# Designing a minibinder for an iguanian C-type lectin domain

Our target is a C-type lectin domain-containing protein from Iguania, and the sequence here may be just one domain of it. The site takes in a helix, parts of strands and the neighboring loops.

Target: MFGLHLSLCGLLVVTFFPQGSQGIKCENGWFPYERSCYGYFQDKVTWNEAELECLSQGAESHLASILNEKEMNAVSNSLQHLFKIETPIWIGLYDKGGTHRRWRWIDLSAVNYAPWGKNEPNNKNGKEDCAAMRPTNLTQWNDENCNMRYNYLCKITKP

Starting binder, 73 residues: DEEAKKQVEEIAEELARLAKESGNENLEDFVETFLDQLEIAEEKGRTPKEILKVAKKARPTFMRNLKKHLESQ

Modelled complex:
């Protein structure tokens, strides 16, 4: 279909980004990877406010879990191509604090992958910490004070 | 609205009880965070019906993972 436009004009080389994504159909403005859809939101909110907003998007919508390197690469690539990234990005990994560090996904997925940035996590206070993707390298995470106000990423996995 | 508020409280109490009984710290942390989010929703001026909608959307995630936990015992 769009191949005919490519031969005629070149300016129609730009395909819709949904065509480059394998798998499922997502809500307008959300991008897919496998059976999941991801929404990037440019409001600056605390981690808990972000999770509340993600829950409001649909059943089992949460701050995004990122469970392996392939997912991380696909999600970071989509974010970089579709949006201008200017703040850290809240994701669904958090630690309630206390005497033992216990990182977990708010969607209750198993934690087997965590590409922390250099010198992270650093838990300066022993208080609750939350994970954010670095705006300068979206394949790496920092632990942040959960009350910082950042953009956020929601994820819905379809059956 | 009084009915929606009652249903929110019932969901919150159900999840808190089930998480505690499970002994699974991840489920307990989920519920603690869920309760914080309900409180935040109220502080932001959401109506009881809007808060109920949020609570109902979080409940399936908890229940699915509780089932997995119990099956692994």
């Amino acid at each position: 279909m769009f191949g005919l436009h490519l031969s005629l004009c070149g300016l129609l080389v730009v395909t819709f980004f949904p065509q480059g994504s394998q798998g499922i159909k997502c809500e307008n403005g959300w991008f897919p990877y496998e059976r999941s859809c991801y929404g990037y939101f440019q409001d600056k909110v605390t981690w808990n406010e972000a999770e509340l907003e993600c829950l409001s998007q649909g059943a089992e919508s949460h701050l995004a879990s990122i469970l392996n390197e392939k997912e991380m690469n696909a999600v970071s690539n989509s974010l970089q191509h579709l949006f201008k990234i200017e703040t850290p990005i809240w994701i669904g990994l958090y630690d309630k604090g206390g005497t033992h560090r216990r990182w977990r996904w708010i969607d209750l997925s198993a934690v087997n992958y965590a590409p922390w940035g250099k010198n992270e996590p650093n838990n300066k206070n022993g208080k609750e910490d939350c994970a954010a993707m670095r705006p300068t390298n979206l394949t790496q995470w920092n632990d942040e004070n959960c009350n910082m106000r950042y953009n956020y990423l929601c994820k819905i996995t379809k059956p | 609205d009084e009915e929606a508020k009652k249903q929110v409280e019932e969901i919150a109490e159900e999840l808190a009880r089930l998480a505690k009984e499970s002994g699974n710290e991840n489920l307990e942390d989920f519920v603690e965070t869920f309760l914080d989010q309900l409180e935040i929703a109220e502080e932001k001026g959401r109506t009881p019906k809007e808060i109920l909608k949020v609570a109902k959307k979080a409940r399936p995630t908890f229940m699915r993972n509780l089932k997995k936990h119990l099956e692994s015992q």

At the outset, the binder's second helix runs from the target's basic Lys96, Arg102 and Arg104, past Ile106 and Trp47, to Leu52. Its third helix meets target Leu55, Glu60 and His62. Every structure and binding effect we discuss is computed, and none is measured.

## D29Y+A58V

Introducing D29Y+A58V is predicted to lower binding sharply. Binder Asp29 forms salt bridges with target Arg102 and Arg104, whereas tyrosine only rests against target Lys96 and Arg104. Binder Val58 touches target Leu55, as alanine does. The lost charge pairing is a plausible cause, though we cannot separate the replacements. We keep the starting design.

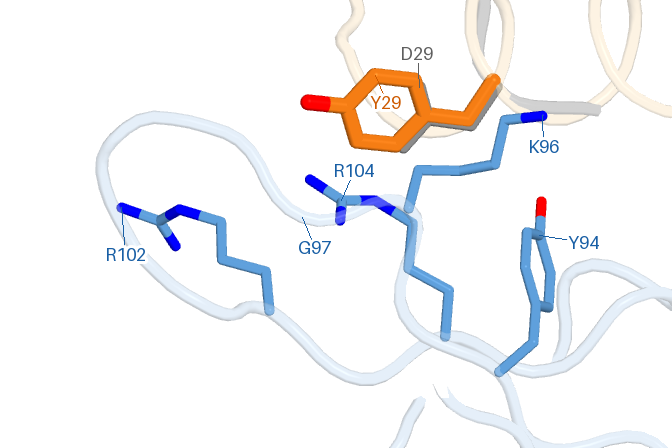
D29Y near target Tyr94, Lys96, Arg102 and Arg104, with the old side chain gray, the new one orange and target residues blue. Throughout, dashed lines are the polar contacts of just the one model drawn; the text counts only contacts that most of the models share.

## N26A+P60V

For N26A+P60V, the prediction is improved binding. Binder Ala26 gives up asparagine's hydrogen bond to target Arg104 but stays against it, and Val60 touches target Glu60, as proline does. Binder Lys57 gains contact with target Leu55, including a hydrogen bond to its backbone. Both replacements generally suit a helix better than the originals, which may help. This mutant becomes the running best.

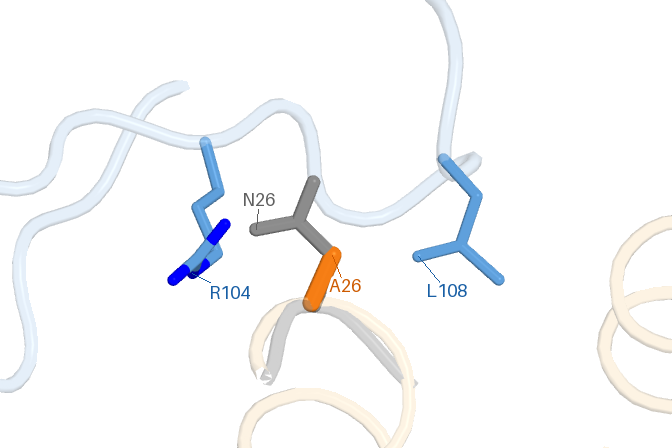
N26A beside target Arg104 and Leu108.

## E25W+E32K

Taken as a pair, E25W+E32K appears binding-neutral in the model. Binder position 25 trades salt bridges with target Arg102 and Arg104 for contact with target His100. Binder Lys32 still lies against target Lys96, despite their like charges. Neither glutamate seems essential, and the running best stays.

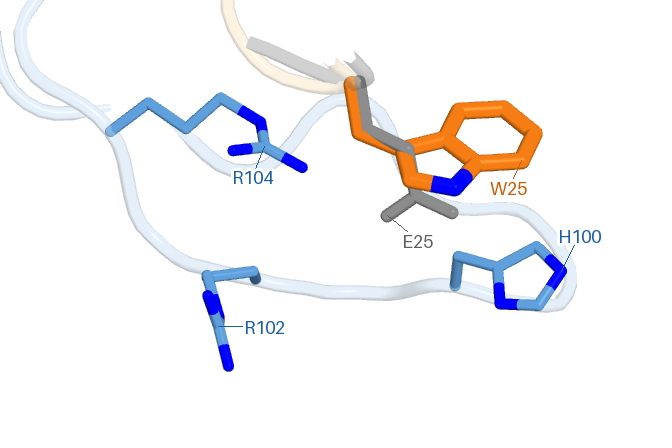
E25W with target His100, Arg102 and Arg104.

## A26E+Q37F

With A26E+Q37F, the binder is expected to grip the target far worse. Binder Gln37 hydrogen-bonds to the side chain of target Asn48 and the backbone of Asn48 and Leu52. Phenylalanine touches target Trp47, Asn48, Glu51 and Ile106 but cannot make those bonds, which may be the cost. Binder Glu26, like alanine, simply leans on target Arg104. We keep neither replacement.

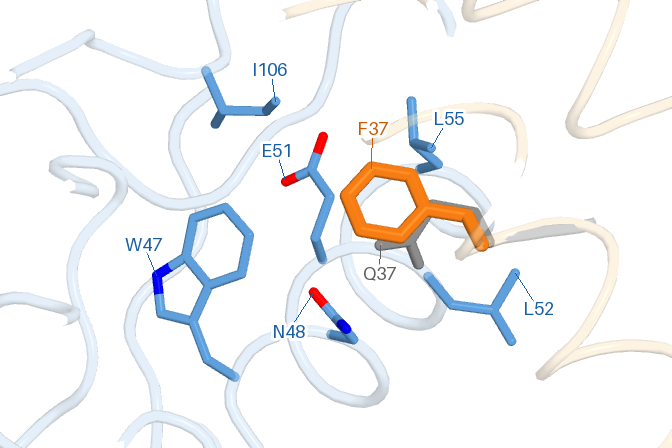
Q37F among target Trp47, Asn48, Glu51, Leu52 and Ile106.

## E25R+V60I

Set against the running best, E25R+V60I is indistinguishable in predicted binding. Binder Arg25 loses glutamate's salt bridges and puts a positive charge beside target Arg102, while Ile60 keeps the contact with target Glu60. New salt bridges, from binder Glu32 to target Lys96 and binder Lys44 to target Glu49, may offset any repulsion. The running best is unchanged.

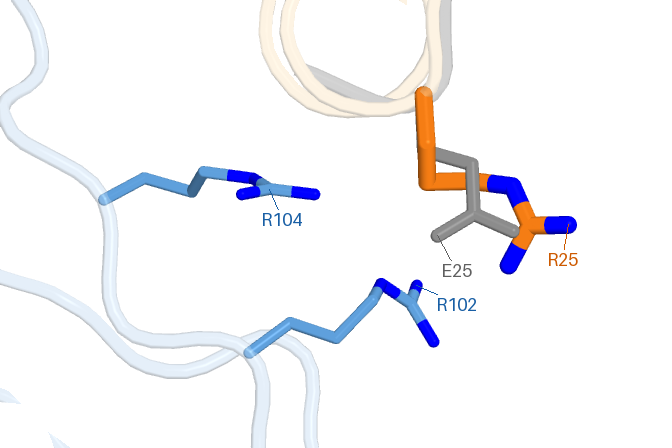
E25R beside target Arg102 and Arg104.

## E25S+V60P

Introducing E25S+V60P is predicted to leave binding intact. Binder Ser25 hydrogen-bonds to target Arg104 in place of the salt bridges. Proline returns against target Glu60, and binder Lys57 lets go of target Leu55. This hints that Ala26 matters more than Val60 in the earlier gain, although the serine clouds the comparison. We stay with the running best.

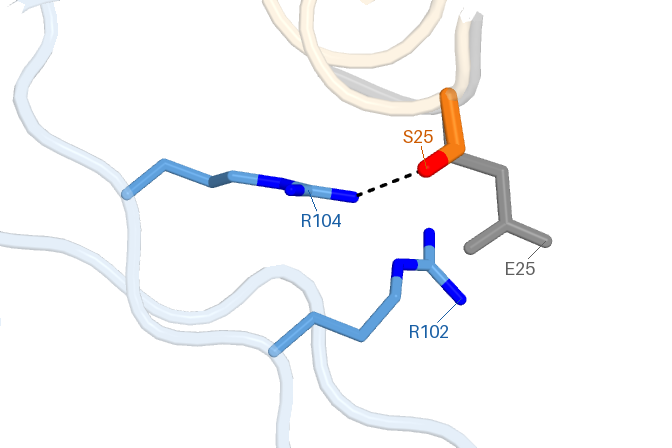
E25S near target Arg102 and Arg104.

## F30L+I40L

For F30L+I40L, the computed call is greatly weakened binding. Binder Leu30 still touches target Ile106 and Leu108, but the backbone hydrogen bond to target Tyr94 disappears, and binder Thr61 leaves target Asp107. Binder Leu40 retains target Asn48 and Leu52 and adds Glu49. The aromatic ring may fill its hydrophobic patch better than leucine can. We set this mutant aside.

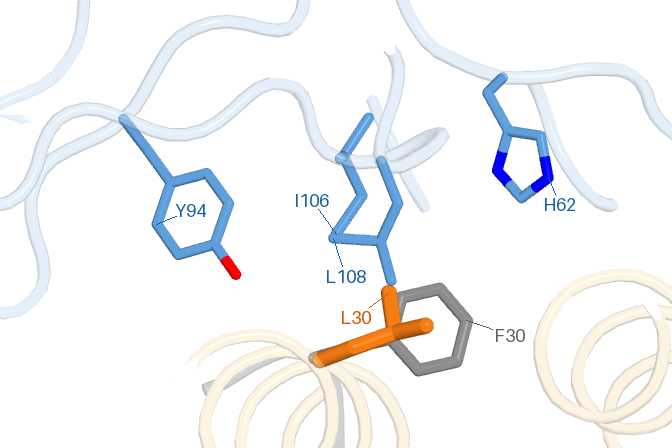
F30L among target His62, Tyr94, Ile106 and Leu108.

## F30L+T33V

Taken together, F30L+T33V appears to strongly disfavor binding in the model. Binder Leu30 shows the same losses again, and Val33 keeps target Ile106 while exchanging Trp47 for Tyr94. Since both weakened mutants share F30L, suspicion falls there, though neither isolates it. The running best stands.

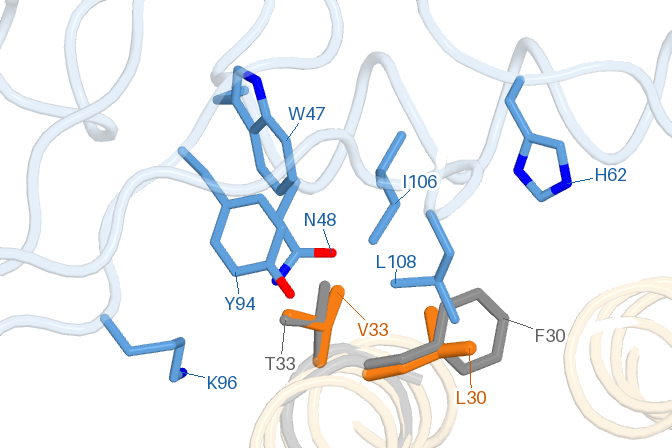
F30L+T33V with target Trp47, His62, Tyr94, Ile106 and Leu108.

## D29A+E32A

With D29A+E32A, the modelled grip is much worse. Binder Ala29 touches target Tyr94, Lys96 and Arg104 but forfeits the salt bridges to the arginines, and Ala32 hardly reaches target Lys96. Stripping both acids from beside this basic loop probably leaves it short of polar partners. Neither replacement goes forward.

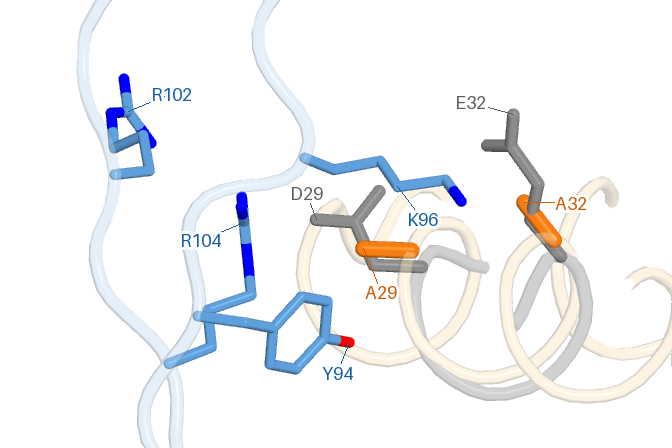
D29A+E32A facing target Tyr94, Lys96, Arg102 and Arg104.

## E32H+K44I

Compared with the running best, E32H+K44I is far inferior in predicted binding. Beforehand, binder Glu32 rests on target Lys96, and Lys44 only grazes target Glu49, Leu52 and Glu53. The mutant cannot be placed reliably on the target, so contacts do not explain the drop. We leave it behind.

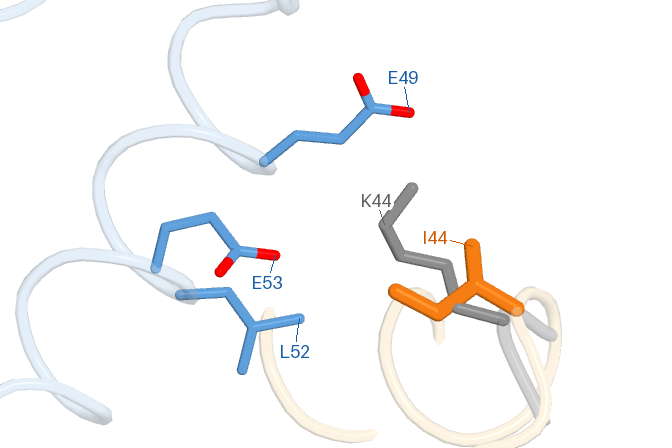
K44I, with the mutant laid onto the earlier design's pose, near target Glu49, Leu52 and Glu53.

## D29S+E32D

Introducing D29S+E32D is expected to preserve binding. Binder Ser29 loses the salt bridges but hydrogen-bonds to target Tyr94 and stays against Arg104, while the shorter Asp32 just brushes target Lys96. Compare the alanine pair: a small polar group at binder position 29 may be enough, at least with an acid nearby. The running best remains.

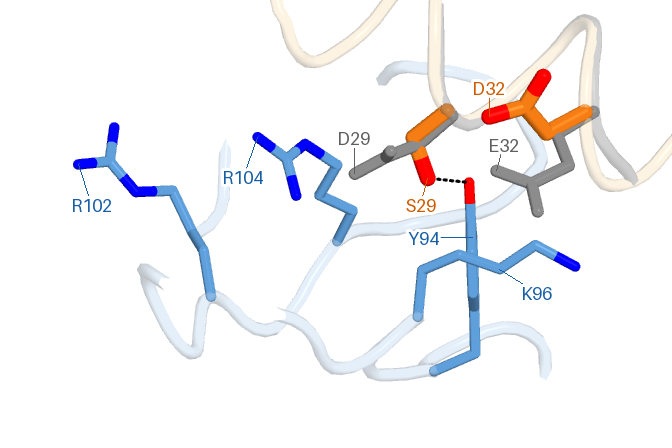
D29S+E32D with target Tyr94, Lys96, Arg102 and Arg104.

## D29L+K57R

For D29L+K57R, the prediction is severely weakened binding. Binder Leu29 keeps only a contact with target Arg104, without salt bridges. Binder Arg57 finds no lasting partner, where lysine touches target Gly58 and hydrogen-bonds to the Leu55 backbone. Both helices lose polar contacts, and either loss could be responsible. We discard the pair.

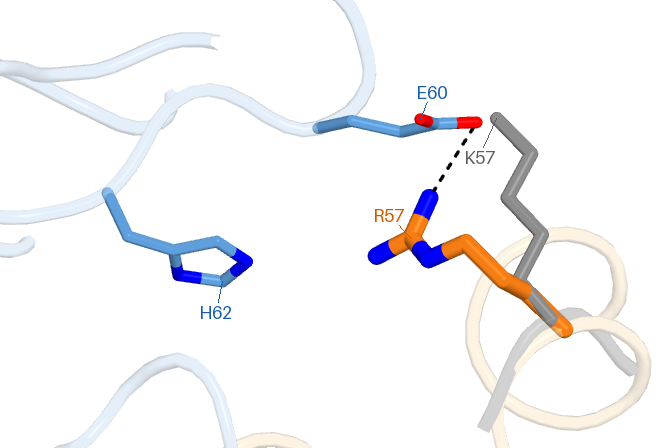
K57R, with the old binder laid onto the new pose, near target Glu60 and His62.

## E32M+R64S

As a pair, E32M+R64S appears neutral for computed binding. Binder Met32 scarcely meets target Lys96, and Ser64 loses arginine's salt bridge to target Glu60. That bridge seems dispensable, though a new hydrogen bond from binder Glu25 to target His100 may compensate. We keep the running best.

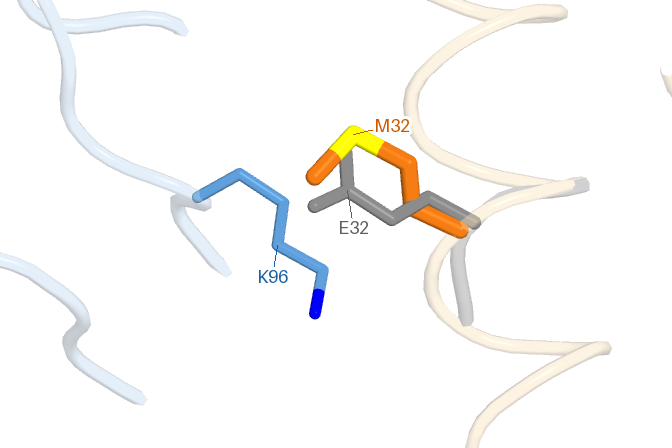
E32M beside target Lys96.

## Q37F+N65W

With Q37F+N65W, the binder is predicted to hold the target far less well. Binder Trp65 keeps target Leu108 and adds Ser109, along with a hydrogen bond to the target's Asp107 backbone. But binder Phe37 again sacrifices glutamine's hydrogen bonds to the target helix, and the added contact apparently cannot repay that. Neither replacement is kept.

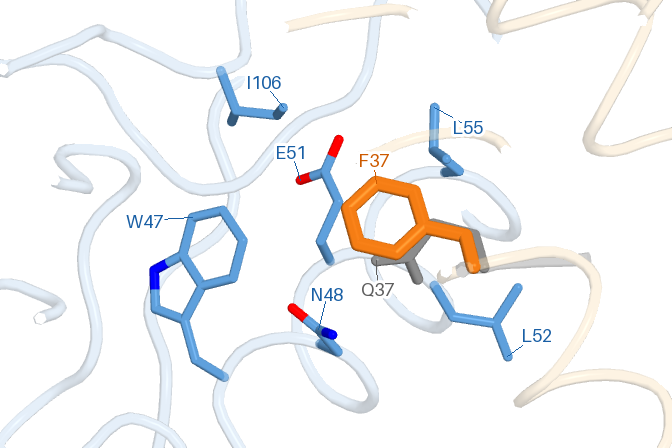
Q37F with target Trp47, Asn48, Glu51, Leu52 and Ile106.

## E25S+T61N

Against the running best, E25S+T61N shows far inferior modelled binding. Binder Ser25 hydrogen-bonds to target Arg104, as it does in an earlier, neutral mutant, which points us toward position 61. Binder Asn61 keeps the hydrogen bond to target His62 but loses threonine's close fit against His62 and Asp107. The branched shape seems to matter, and the running best holds.

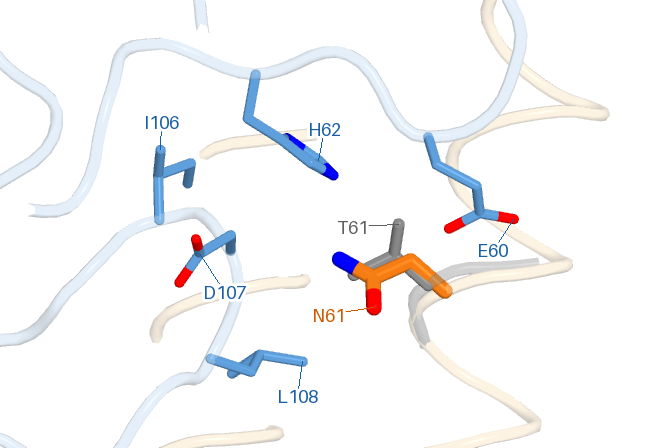
T61N among target Glu60, His62, Ile106, Asp107 and Leu108.

## E32Q+K44Q

Introducing E32Q+K44Q is predicted to leave binding about where it is. Binder Gln32 still lies on target Lys96, and Gln44, like lysine, only skims target Glu49 and Leu52. Neither charge seems necessary when a similar polar side chain stands in. The running best carries on.

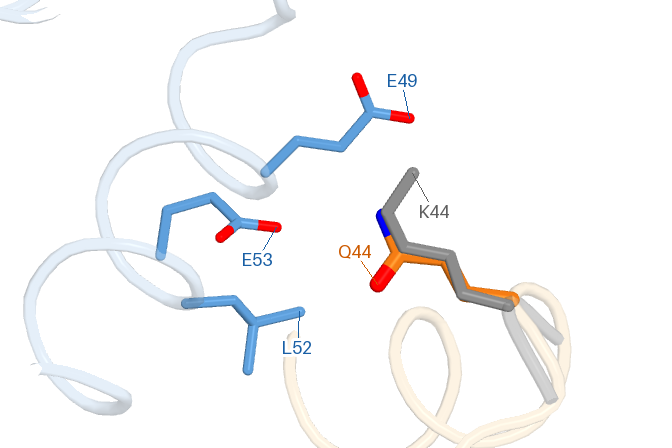
K44Q near target Glu49, Leu52 and Glu53.

## D29K+A41E

For D29K+A41E, the computed call is much weaker binding. No trustworthy arrangement of the complex emerges, so we can reason only from the old contacts. Binder Lys29 would face the target arginines that aspartate pairs with, and Glu41 would bring a charge to where alanine touches target Leu52. Either could hurt, and we take neither.

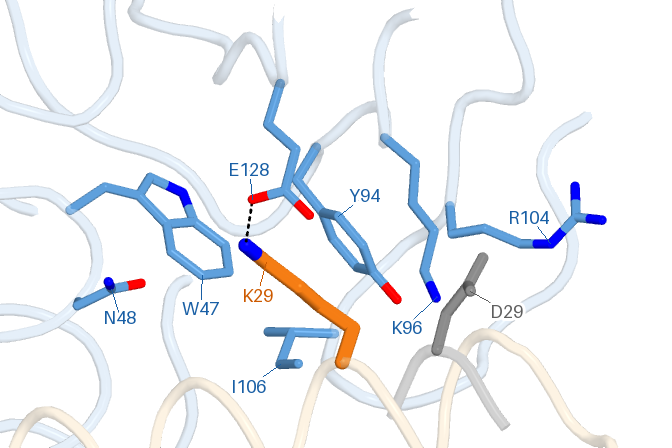
D29K with target residues including Tyr94, Lys96 and Arg104.

## T33I+K57N

Taken together, T33I+K57N appears to favor binding in the model. Binder Ile33 keeps target Trp47 and Ile106 and extends its larger hydrophobic surface to Tyr94 and Lys96. Binder Asn57 retains the hydrogen bond to the target's Leu55 backbone and adds one to that of Ala59. Either replacement may drive the gain, which comes despite lost salt bridges from binder Asp29 to target Arg102 and binder Asp36 to target Lys96. This mutant becomes the running best.

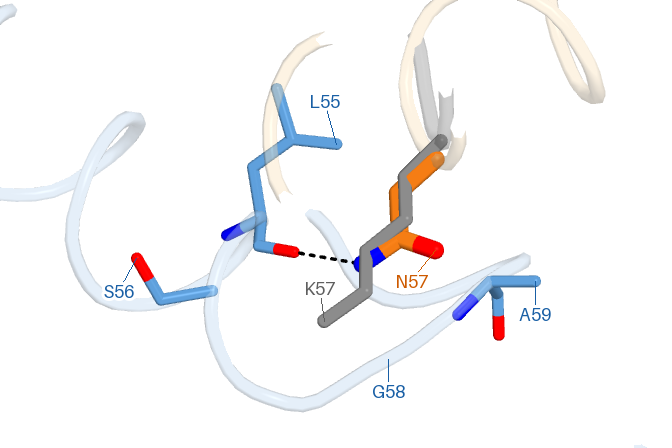
K57N beside target Leu55, Ser56, Gly58 and Ala59.

## N26A+T33I+K57N+P60V

The best design overall carries these four replacements. It is predicted to bind better than the starting binder, and its interface is modelled with confidence.

Final binder: DEEAKKQVEEIAEELARLAKESGNEALEDFVEIFLDQLEIAEEKGRTPKEILKVAKNARVTFMRNLKKHLESQ

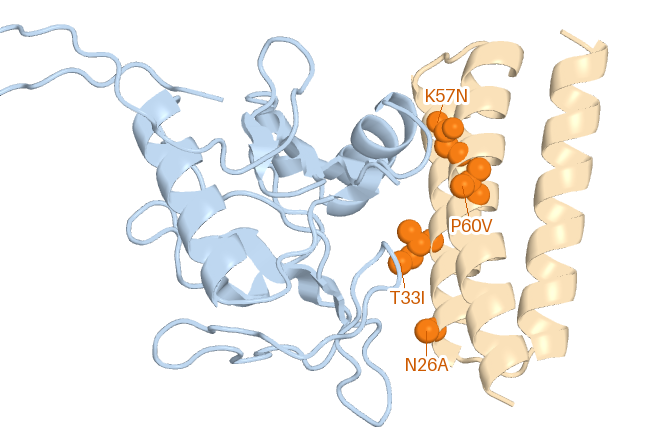
The whole final complex, with the target pale blue, the binder pale orange and side chains that differ from the start as orange spheres.

So what does this target want? At the center, the predictions favor hydrophobic side chains: binder Phe30 against target His62, Ile106 and Leu108, and binder Ile33 against target Trp47, Tyr94 and Ile106. Around them, they favor well-fitted polar groups. That means aspartate or serine at binder position 29 by the basic loop, Gln37 facing the target helix, Asn57 bonding to the target backbone, and Thr61 on target His62. Because the replacements come in pairs, each of these assignments is an inference.

Binder positions 25, 32, 60 and 64 look more forgiving, and alanine appears to suit position 26. The predictions argue against nonpolar, bulky or positive residues at binder position 29, and against leucine at 30, phenylalanine at 37 and asparagine at 61. Glutamate at 41 and arginine at 57 are also suspect, though each appears only alongside a change at 29.